Design changes to a nanobody against an XRE-family transcriptional regulator

The target was a helix-turn-helix XRE-family transcriptional regulator from Termititenax aidoneus, possibly a single domain of it.

Target sequence: MSKEFTSADLKLLLSEKLSLLRQNSGETIEAAADSLDMAVSEYFRFLKGHRLPHLLTLLRINQKYGVNMDWWFSSLNELPGNPTVLKQHSFERQILCELKKVPPDLQKALLNMLKAFNKNLPTKWV

Starting nanobody, numbered sequentially like the target: QVQLVESGGGLVQAEGSLRLSCLVSGDFFVLSTLGWYRQAPGKQREFVARIDSLYKEDYADSVRGRFTISKDNSKKTLYLQMGSLQPEDTAVYYCRLEGRGVYWGQGTQVTVSS

Predicted complex (target, then binder):
Amino acid sequence: MSKEFTSADLKLLLSEKLSLLRQNSGETIEAAADSLDMAVSEYFRFLKGHRLPHLLTLLRINQKYGVNMDWWFSSLNELPGNPTVLKQHSFERQILCELKKVPPDLQKALLNMLKAFNKNLPTKWV
Amino acid sequence: QVQLVESGGGLVQAEGSLRLSCLVSGDFFVLSTLGWYRQAPGKQREFVARIDSLYKEDYADSVRGRFTISKDNSKKTLYLQMGSLQPEDTAVYYCRLEGRGVYWGQGTQVTVSS
């Protein structure tokens, strides 16, 4: 039985993403906190996964680093340098591009066709 | 630097159970996709199960319903609960972490006797 996603898990997920942003920028903890108009102790609690950032806090971080809300929940397995991920991503990107050319009502019809087709094939990607 | 150490392998009778553990050292455990692979003698390494940062699970058809993948973010540990074991499950089981790079453990032997 898989474990349900908890607030503790969310704190750790967000703390690792924040750590990634700081590492990539090369900022000290003090500099990063200051640039976000945030007390160093508050920033440190977010960085350690001890406090859940409010939505407004995430939006400030988004604006500073140029990330969107989707980014917080993406996994690192999509990073460049993984040949299997890069190869699979190329096919999925092509499929998505073709689907974007189709009106939403036809996209729903295509989804229903894929579900029917998949009765004979396991599809584990979402 | 990421290191993975598997444990919990051993000899078990058919229809028995084992729980494998993989202790991960290094950063970004929570954000990484973690998985189990296995390699039987003379065969290529094959996918068994994986779990991503949001707890989405995926299983090979051969183990679906018998094996359960899970993780503990606070302990940086990945688990594989293996039930209803068959001789065909005999293999070296490897832990895999896919994050900023791909890392493998050294493997743990699972032997299922009839």

All structures and binding changes here were computed predictions, and none was measured in the lab.

Trial 1. The predicted effect of L31R with R96Q was much weaker binding, and no reliable pose emerged. In CDR1, Leu31 had rested against the target's Glu16, Lys17 and Leu76, with backbone hydrogen bonds to Glu16 and Leu76. Arg96 in CDR3 had made no stable contact. A long, positive side chain may have fitted poorly beside the target's Lys17, but the two changes could not be separated.

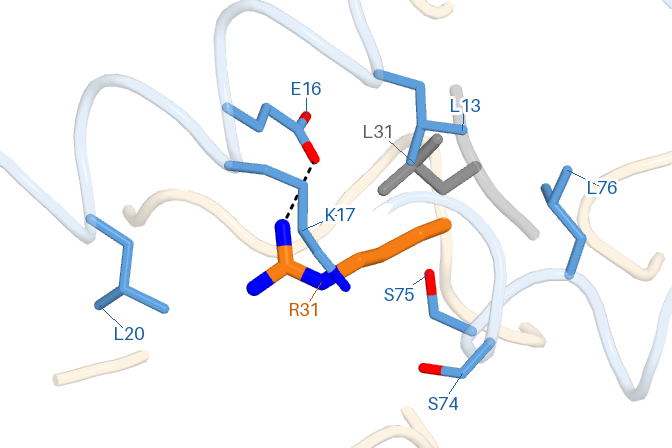
L31R near target Glu16, Lys17 and Leu76, with the old side chain gray, the new one orange and target residues blue. Each close-up shows one of several predicted models, with close polar atoms joined by dashes; the discussion ignores those that don't recur across predictions.

Trial 2. Compared with the incumbent, still the starting design, Y55D with E57R left predicted affinity about level. In CDR2, Tyr55 had lain against the target's Lys3, Phe5 and Asp9, hydrogen-bonding to Asp9, while Glu57 had bonded to target Ser2. Asp55 only grazed Lys3 and Phe5, and Arg57 only grazed Lys3. The original contacts seemed dispensable in this design, and neither change was kept.

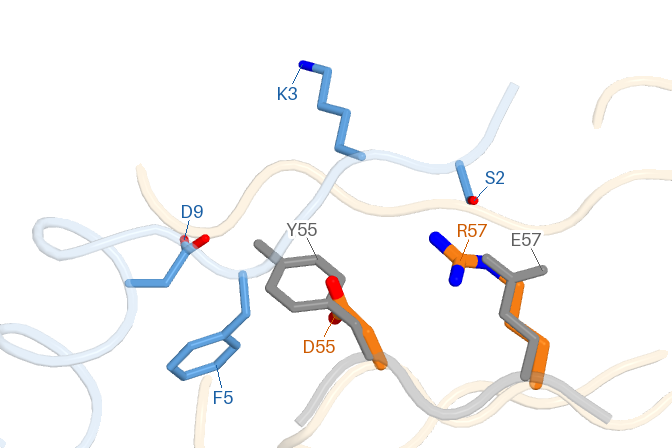
Y55D and E57R near target Ser2, Lys3, Phe5 and Asp9.

Trial 3. In the model, F28D with S53T probably left recognition of the target intact. Phe28 in CDR1 had covered the target's Glu16, Leu20, Gln23 and Leu76, of which Asp28 retained only Leu76. Binder residues 29 to 31 also lost their backbone bonds to Glu16. In CDR2, Ser53 had hardly reached the target, whereas Thr53 bonded to the target's Phe73 backbone and touched Ser75. Binder Glu98 gained a bond to target Asn77. Gains may have offset losses, and the incumbent stayed.

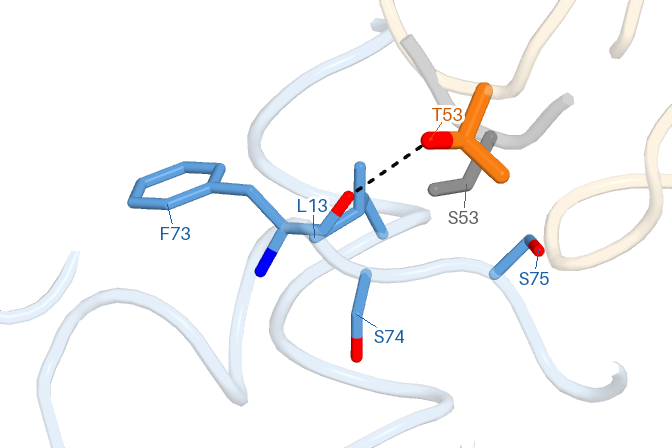
S53T beside target Leu13, Phe73, Ser74 and Ser75.

Trial 4. With R100M in CDR3, predicted binding stayed put. Arg100 had touched the target's Leu20 and hydrogen-bonded to Gln23. Met100 gave up that bond but lay against both Leu20 and Leu76, apparently an even exchange of polar for hydrophobic contact. It was not carried forward.

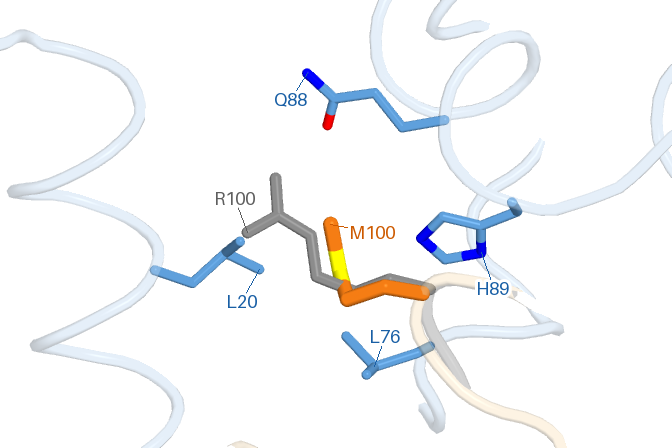
R100M with target Leu20 and Leu76, the old binder laid onto the new pose.

Trial 5. The computed binding call for L31Y with S53F was a loss, with no dependable pose. Leu31 had lain against the target's Glu16, Lys17 and Leu76, and Ser53 had faintly touched Phe5, Leu13 and Ser75. Either new aromatic ring could have crowded the interface, though this was the second bulky residue at position 31 to accompany a decline.

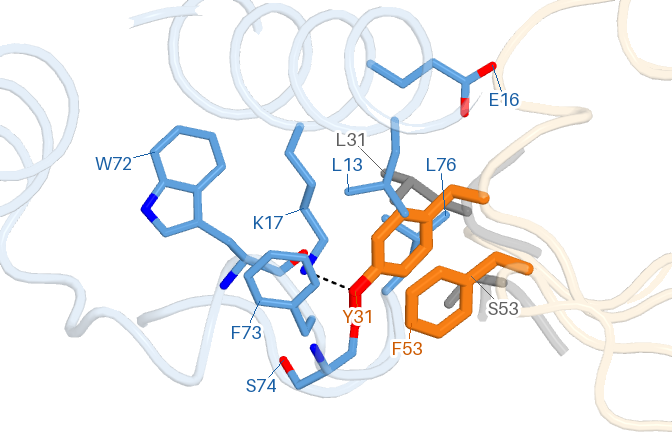
L31Y and S53F among target Leu13, Glu16, Lys17, Phe73 and Leu76.

Trial 6. The expected effect of F28Y with V30L was far weaker binding, and the complex could not be placed with confidence. Val30 in CDR1 had nestled against Leu12, Leu13 and Glu16 on a target helix, its backbone bonded to Glu16. Leucine lengthened that side chain, while tyrosine added a hydroxyl to the ring at position 28. This trial alone could not assign the damage.

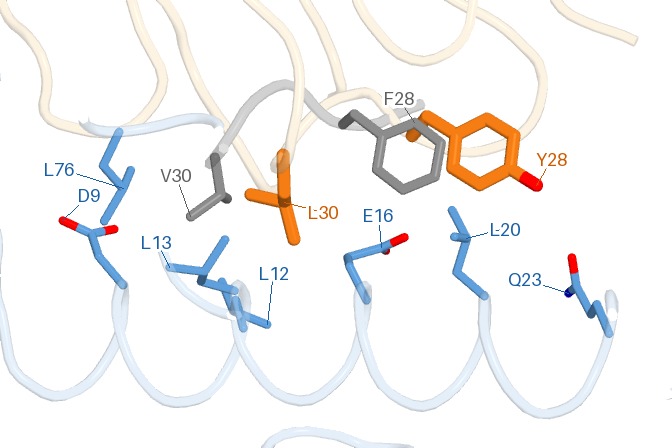
F28Y and V30L along target Leu12, Leu13, Glu16, Leu20 and Gln23.

Trial 7. Against the incumbent, V30L with Y55T sharply lowered predicted affinity, again without a credible pose. Threonine removed the ring that had met the target's Lys3, Phe5 and Asp9, but losing that ring had been tolerated in trial 2. Suspicion therefore fell on Leu30, perhaps too long for the space against the target helix.

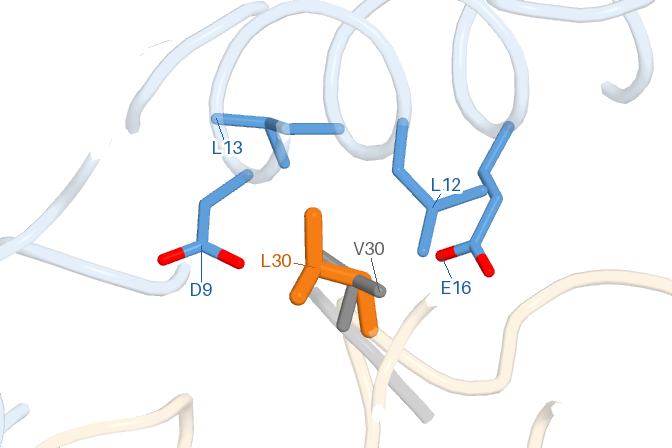
V30L facing target Asp9, Leu12, Leu13 and Glu16.

Trial 8. According to the model, F28Y alone probably left recognition unchanged. Tyr28 kept contact with the target's Glu16 and Leu20, lost Leu76 and formed a hydrogen bond to Gln23. It was not retained, but its neutrality pointed to V30L as the cause of the loss in trial 6.

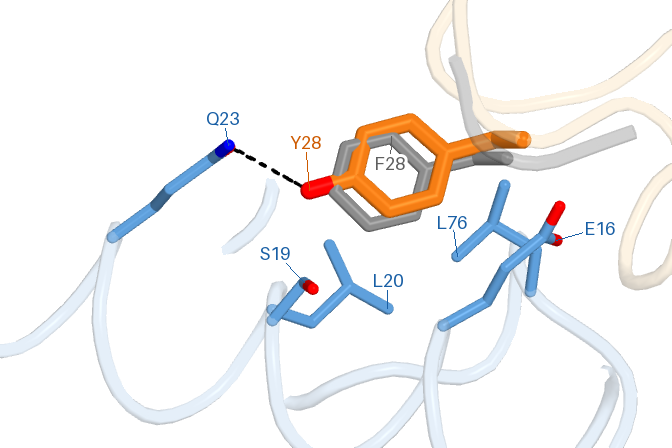
F28Y beside target Glu16, Leu20, Gln23 and Leu76.

Trial 9. When F29M and D58S were made, predicted binding fell steeply and no trustworthy pose remained. Phe29 in CDR1 had engaged the target only through a backbone bond to Glu16, and Asp58 in CDR2 had no lasting contact. The contacts did not explain the result, although either side chain might have supported a loop's shape.

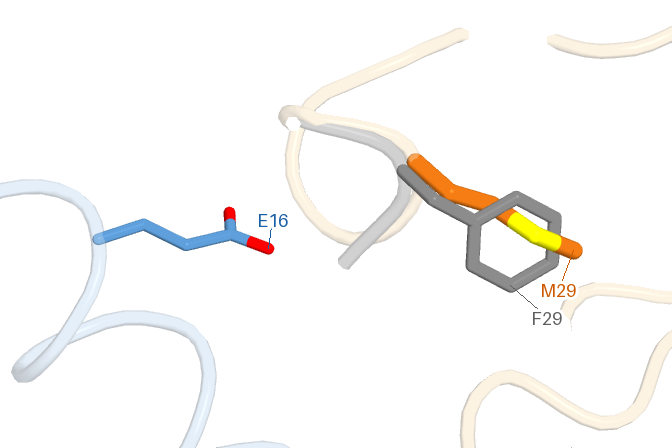
F29M near target Glu16.

Trial 10. The computed call for L31V was a gain. Val31 preserved leucine's contacts and backbone bonds and additionally touched the target's Leu13. Binder Ser53 gained hydrogen bonds to target Ser75, while Phe29 lost its backbone bond to Glu16. The shorter side chain may have let the loops seat more closely, consistent with the losses that had accompanied arginine and tyrosine here. This design became the incumbent.

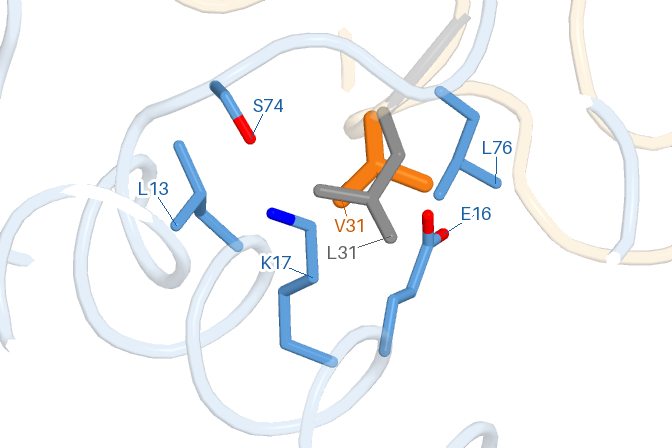
L31V among target Leu13, Glu16, Lys17, Ser74 and Leu76.

Trial 11. The modelled effect of S53R with R100L was stronger binding. Ser53 had bonded only to the target's Ser75, whereas Arg53 stretched across Leu13, Phe73, Ser74 and Ser75 and bonded to the backbone of Phe73 and Ser74. Arginine's several hydrogen-bond donors are well suited to such backbone carbonyls. Leu100 gave up bonds to target Gln23 and Asn24 and sat against Leu20 and Leu76. The pose shifted, costing binder Val31 its backbone bond to Leu76 and binder Glu98 its packing against Asn77. Neither change could be credited alone, and both entered the incumbent.

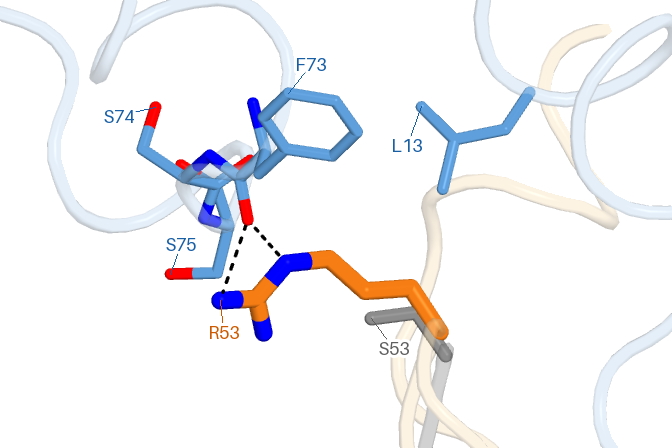
S53R with target Leu13, Phe73, Ser74 and Ser75.

Trial 12. Relative to the new incumbent, S32E greatly lowered predicted affinity. Ser32 in CDR1 had just brushed the target's Leu76. Glu32 pressed against it, and neighboring binder Val31 lost its packing on target Glu16. A larger, charged group against a hydrophobic residue plausibly disturbed the loop, so serine stayed.

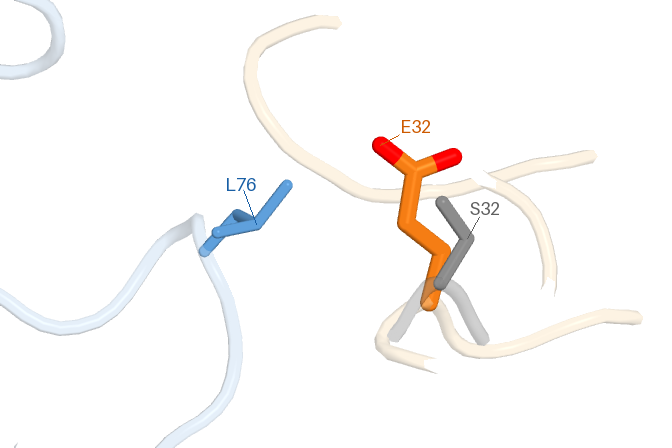
S32E next to target Leu76.

Trial 13. As modelled, V31S with Y55R probably enhanced recognition. Ser31 gave up packing on the target's Leu13, Glu16 and Lys17, but kept Leu76 and the backbone bond to Glu16, and added a second bond to that glutamate. Arg55 traded tyrosine's broad contact with target residues 3 to 5 for a bond to the Ser2 backbone, and made a salt bridge with Asp9 in place of a hydrogen bond. Binder Arg53 lost contact with Leu13. Better pairing with the two target acids may have explained the gain, and both changes joined the incumbent.

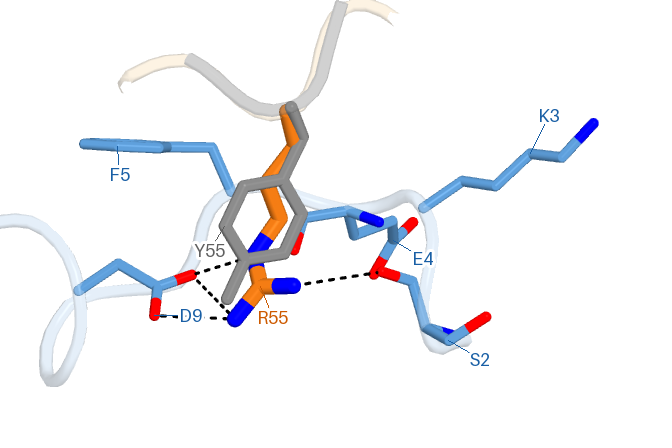
Y55R near target Ser2, Lys3, Glu4, Phe5 and Asp9.

Trial 14. With F28L, predicted binding went down. Phe28 had spanned the target's Glu16, Leu20 and Leu76, but Leu28 made only a backbone bond to Glu16. The lost packing was a likely cause in this design, although aspartate had been tolerated here alongside S53T in the starting one. Phenylalanine was retained.

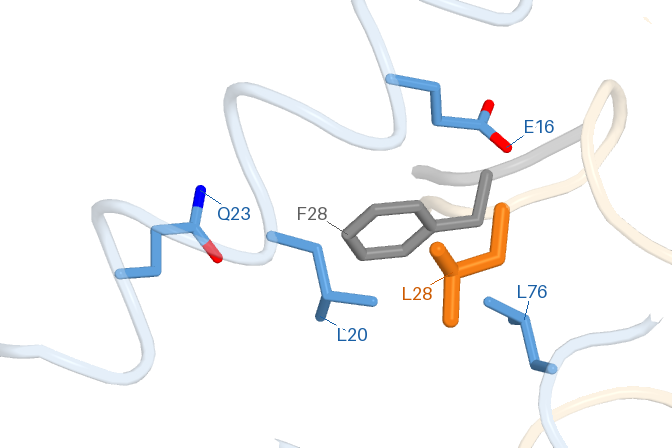
F28L with target Glu16, Leu20, Gln23 and Leu76.

Trial 15. The computed call for E57F with L100N was a loss. Glu57 had by now formed a salt bridge with the target's Lys3, and Phe57 found no steady partner. Asn100 left target Leu20 and only skimmed Leu76, Asn82 and Thr84. Losing either the charge pair or the hydrophobic contact could have been responsible, and neither change was kept.

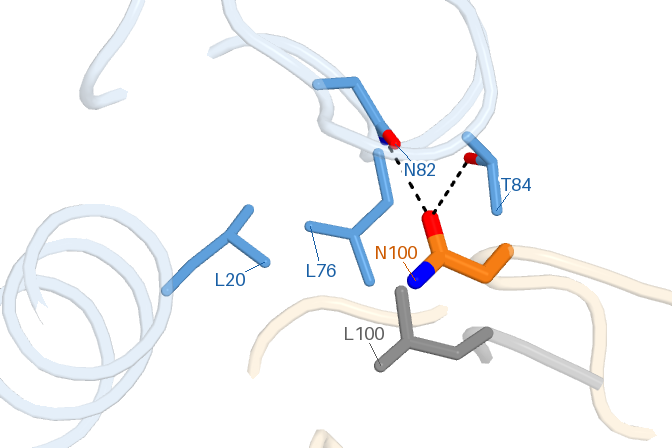
L100N near target Leu20, Leu76, Asn82 and Thr84.

Trial 16. The predicted effect of E98N in CDR3 was much weaker binding. Glu98 had hydrogen-bonded to the target's Asn77. Asn98 instead bonded to the backbone of Met38 and Val40 and touched Ala39 and Val40, a different part of the target, while binder Arg55 lost its bond to Ser2. This suggested that the longer, charged glutamate helped hold the original pose, and it stayed.

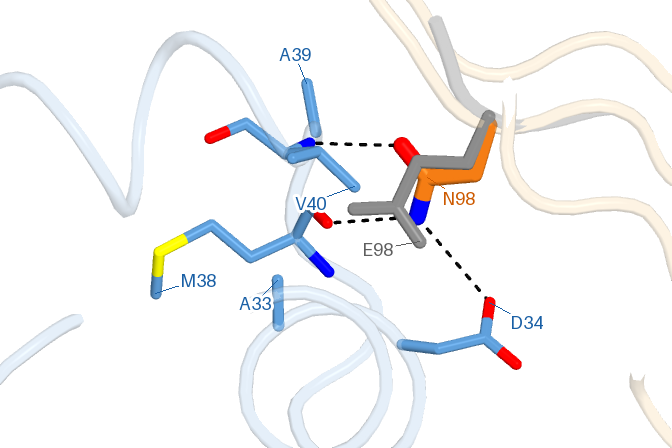
E98N with target Met38, Ala39 and Val40, the old binder laid onto the new pose.

Trial 17. With the incumbent as baseline, D27T left predicted affinity essentially unchanged. Asp27 in CDR1 had scarcely reached the target's Gln23, and Thr27 made no stable contact, though binder Phe28 picked up target Ser19. The position appeared peripheral, and the change was not adopted.

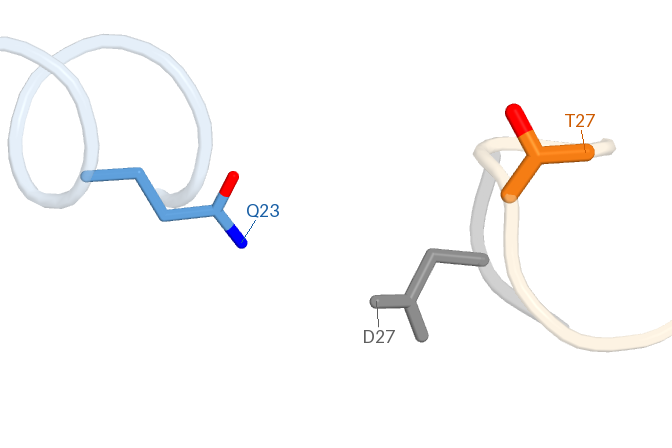
D27T near target Gln23.

Trial 18. In the model, L54G probably impaired recognition severely, leaving no reliable pose. Leu54 in CDR2 had rested on the target's Phe5. Glycine removed that hydrophobic side chain and may also have loosened the loop between binder Arg53 and Arg55. Leucine was kept.

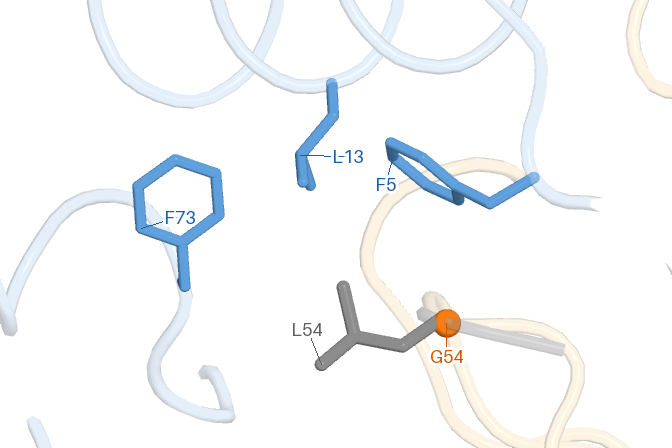
L54G with target Phe5, Leu13 and Phe73, the variant laid onto the earlier design's pose.

The best design came from trial 13 and differed from the start by L31S, S53R, Y55R and R100L. Its interface was modelled with confidence, and its predicted binding was far stronger than the starting design's.

Final sequence: QVQLVESGGGLVQAEGSLRLSCLVSGDFFVSSTLGWYRQAPGKQREFVARIDRLRKEDYADSVRGRFTISKDNSKKTLYLQMGSLQPEDTAVYYCRLEGLGVYWGQGTQVTVSS

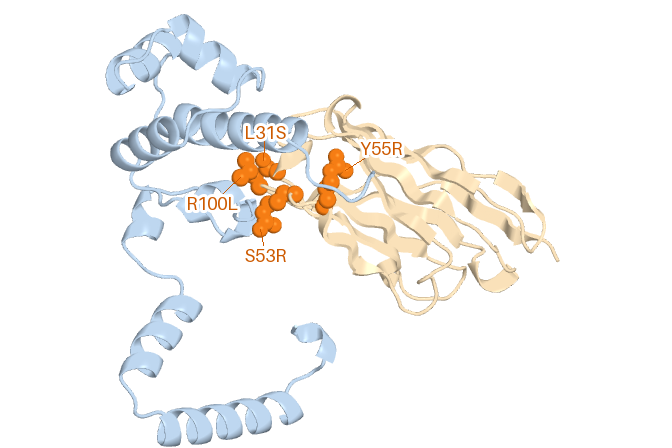
The final complex, with the target pale blue, the binder pale orange and side chains that differ from the start as orange spheres.

The predictions favored a CDR1 whose backbone at positions 29 to 31 bonded to the target's Glu16. They favored an aromatic ring at binder position 28 over target Leu20, compact Val30 against Leu12 and Leu13, and a small residue, valine or serine, at 31. In CDR2, they favored hydrophobic Leu54 on target Phe5, flanked by Arg53 for the Phe73 and Ser74 backbone and Arg55 for Asp9, with acidic Glu57 opposite Lys3. Framework Asn73 also bonded to target Asp9, but was never varied. In CDR3, they favored Glu98 for target Asn77 and a hydrophobic residue at 100 against Leu20 and Leu76. Support for the choices at 53, 55 and 57, for serine at 31 and for leucine at 100 came only from paired changes.

The single changes that the predictions disfavored were leucine at 28, glutamate at 32, glycine at 54 and asparagine at 98. Paired trials also argued against lengthening Val30, placing a bulky residue at 31, and combining F29M with D58S.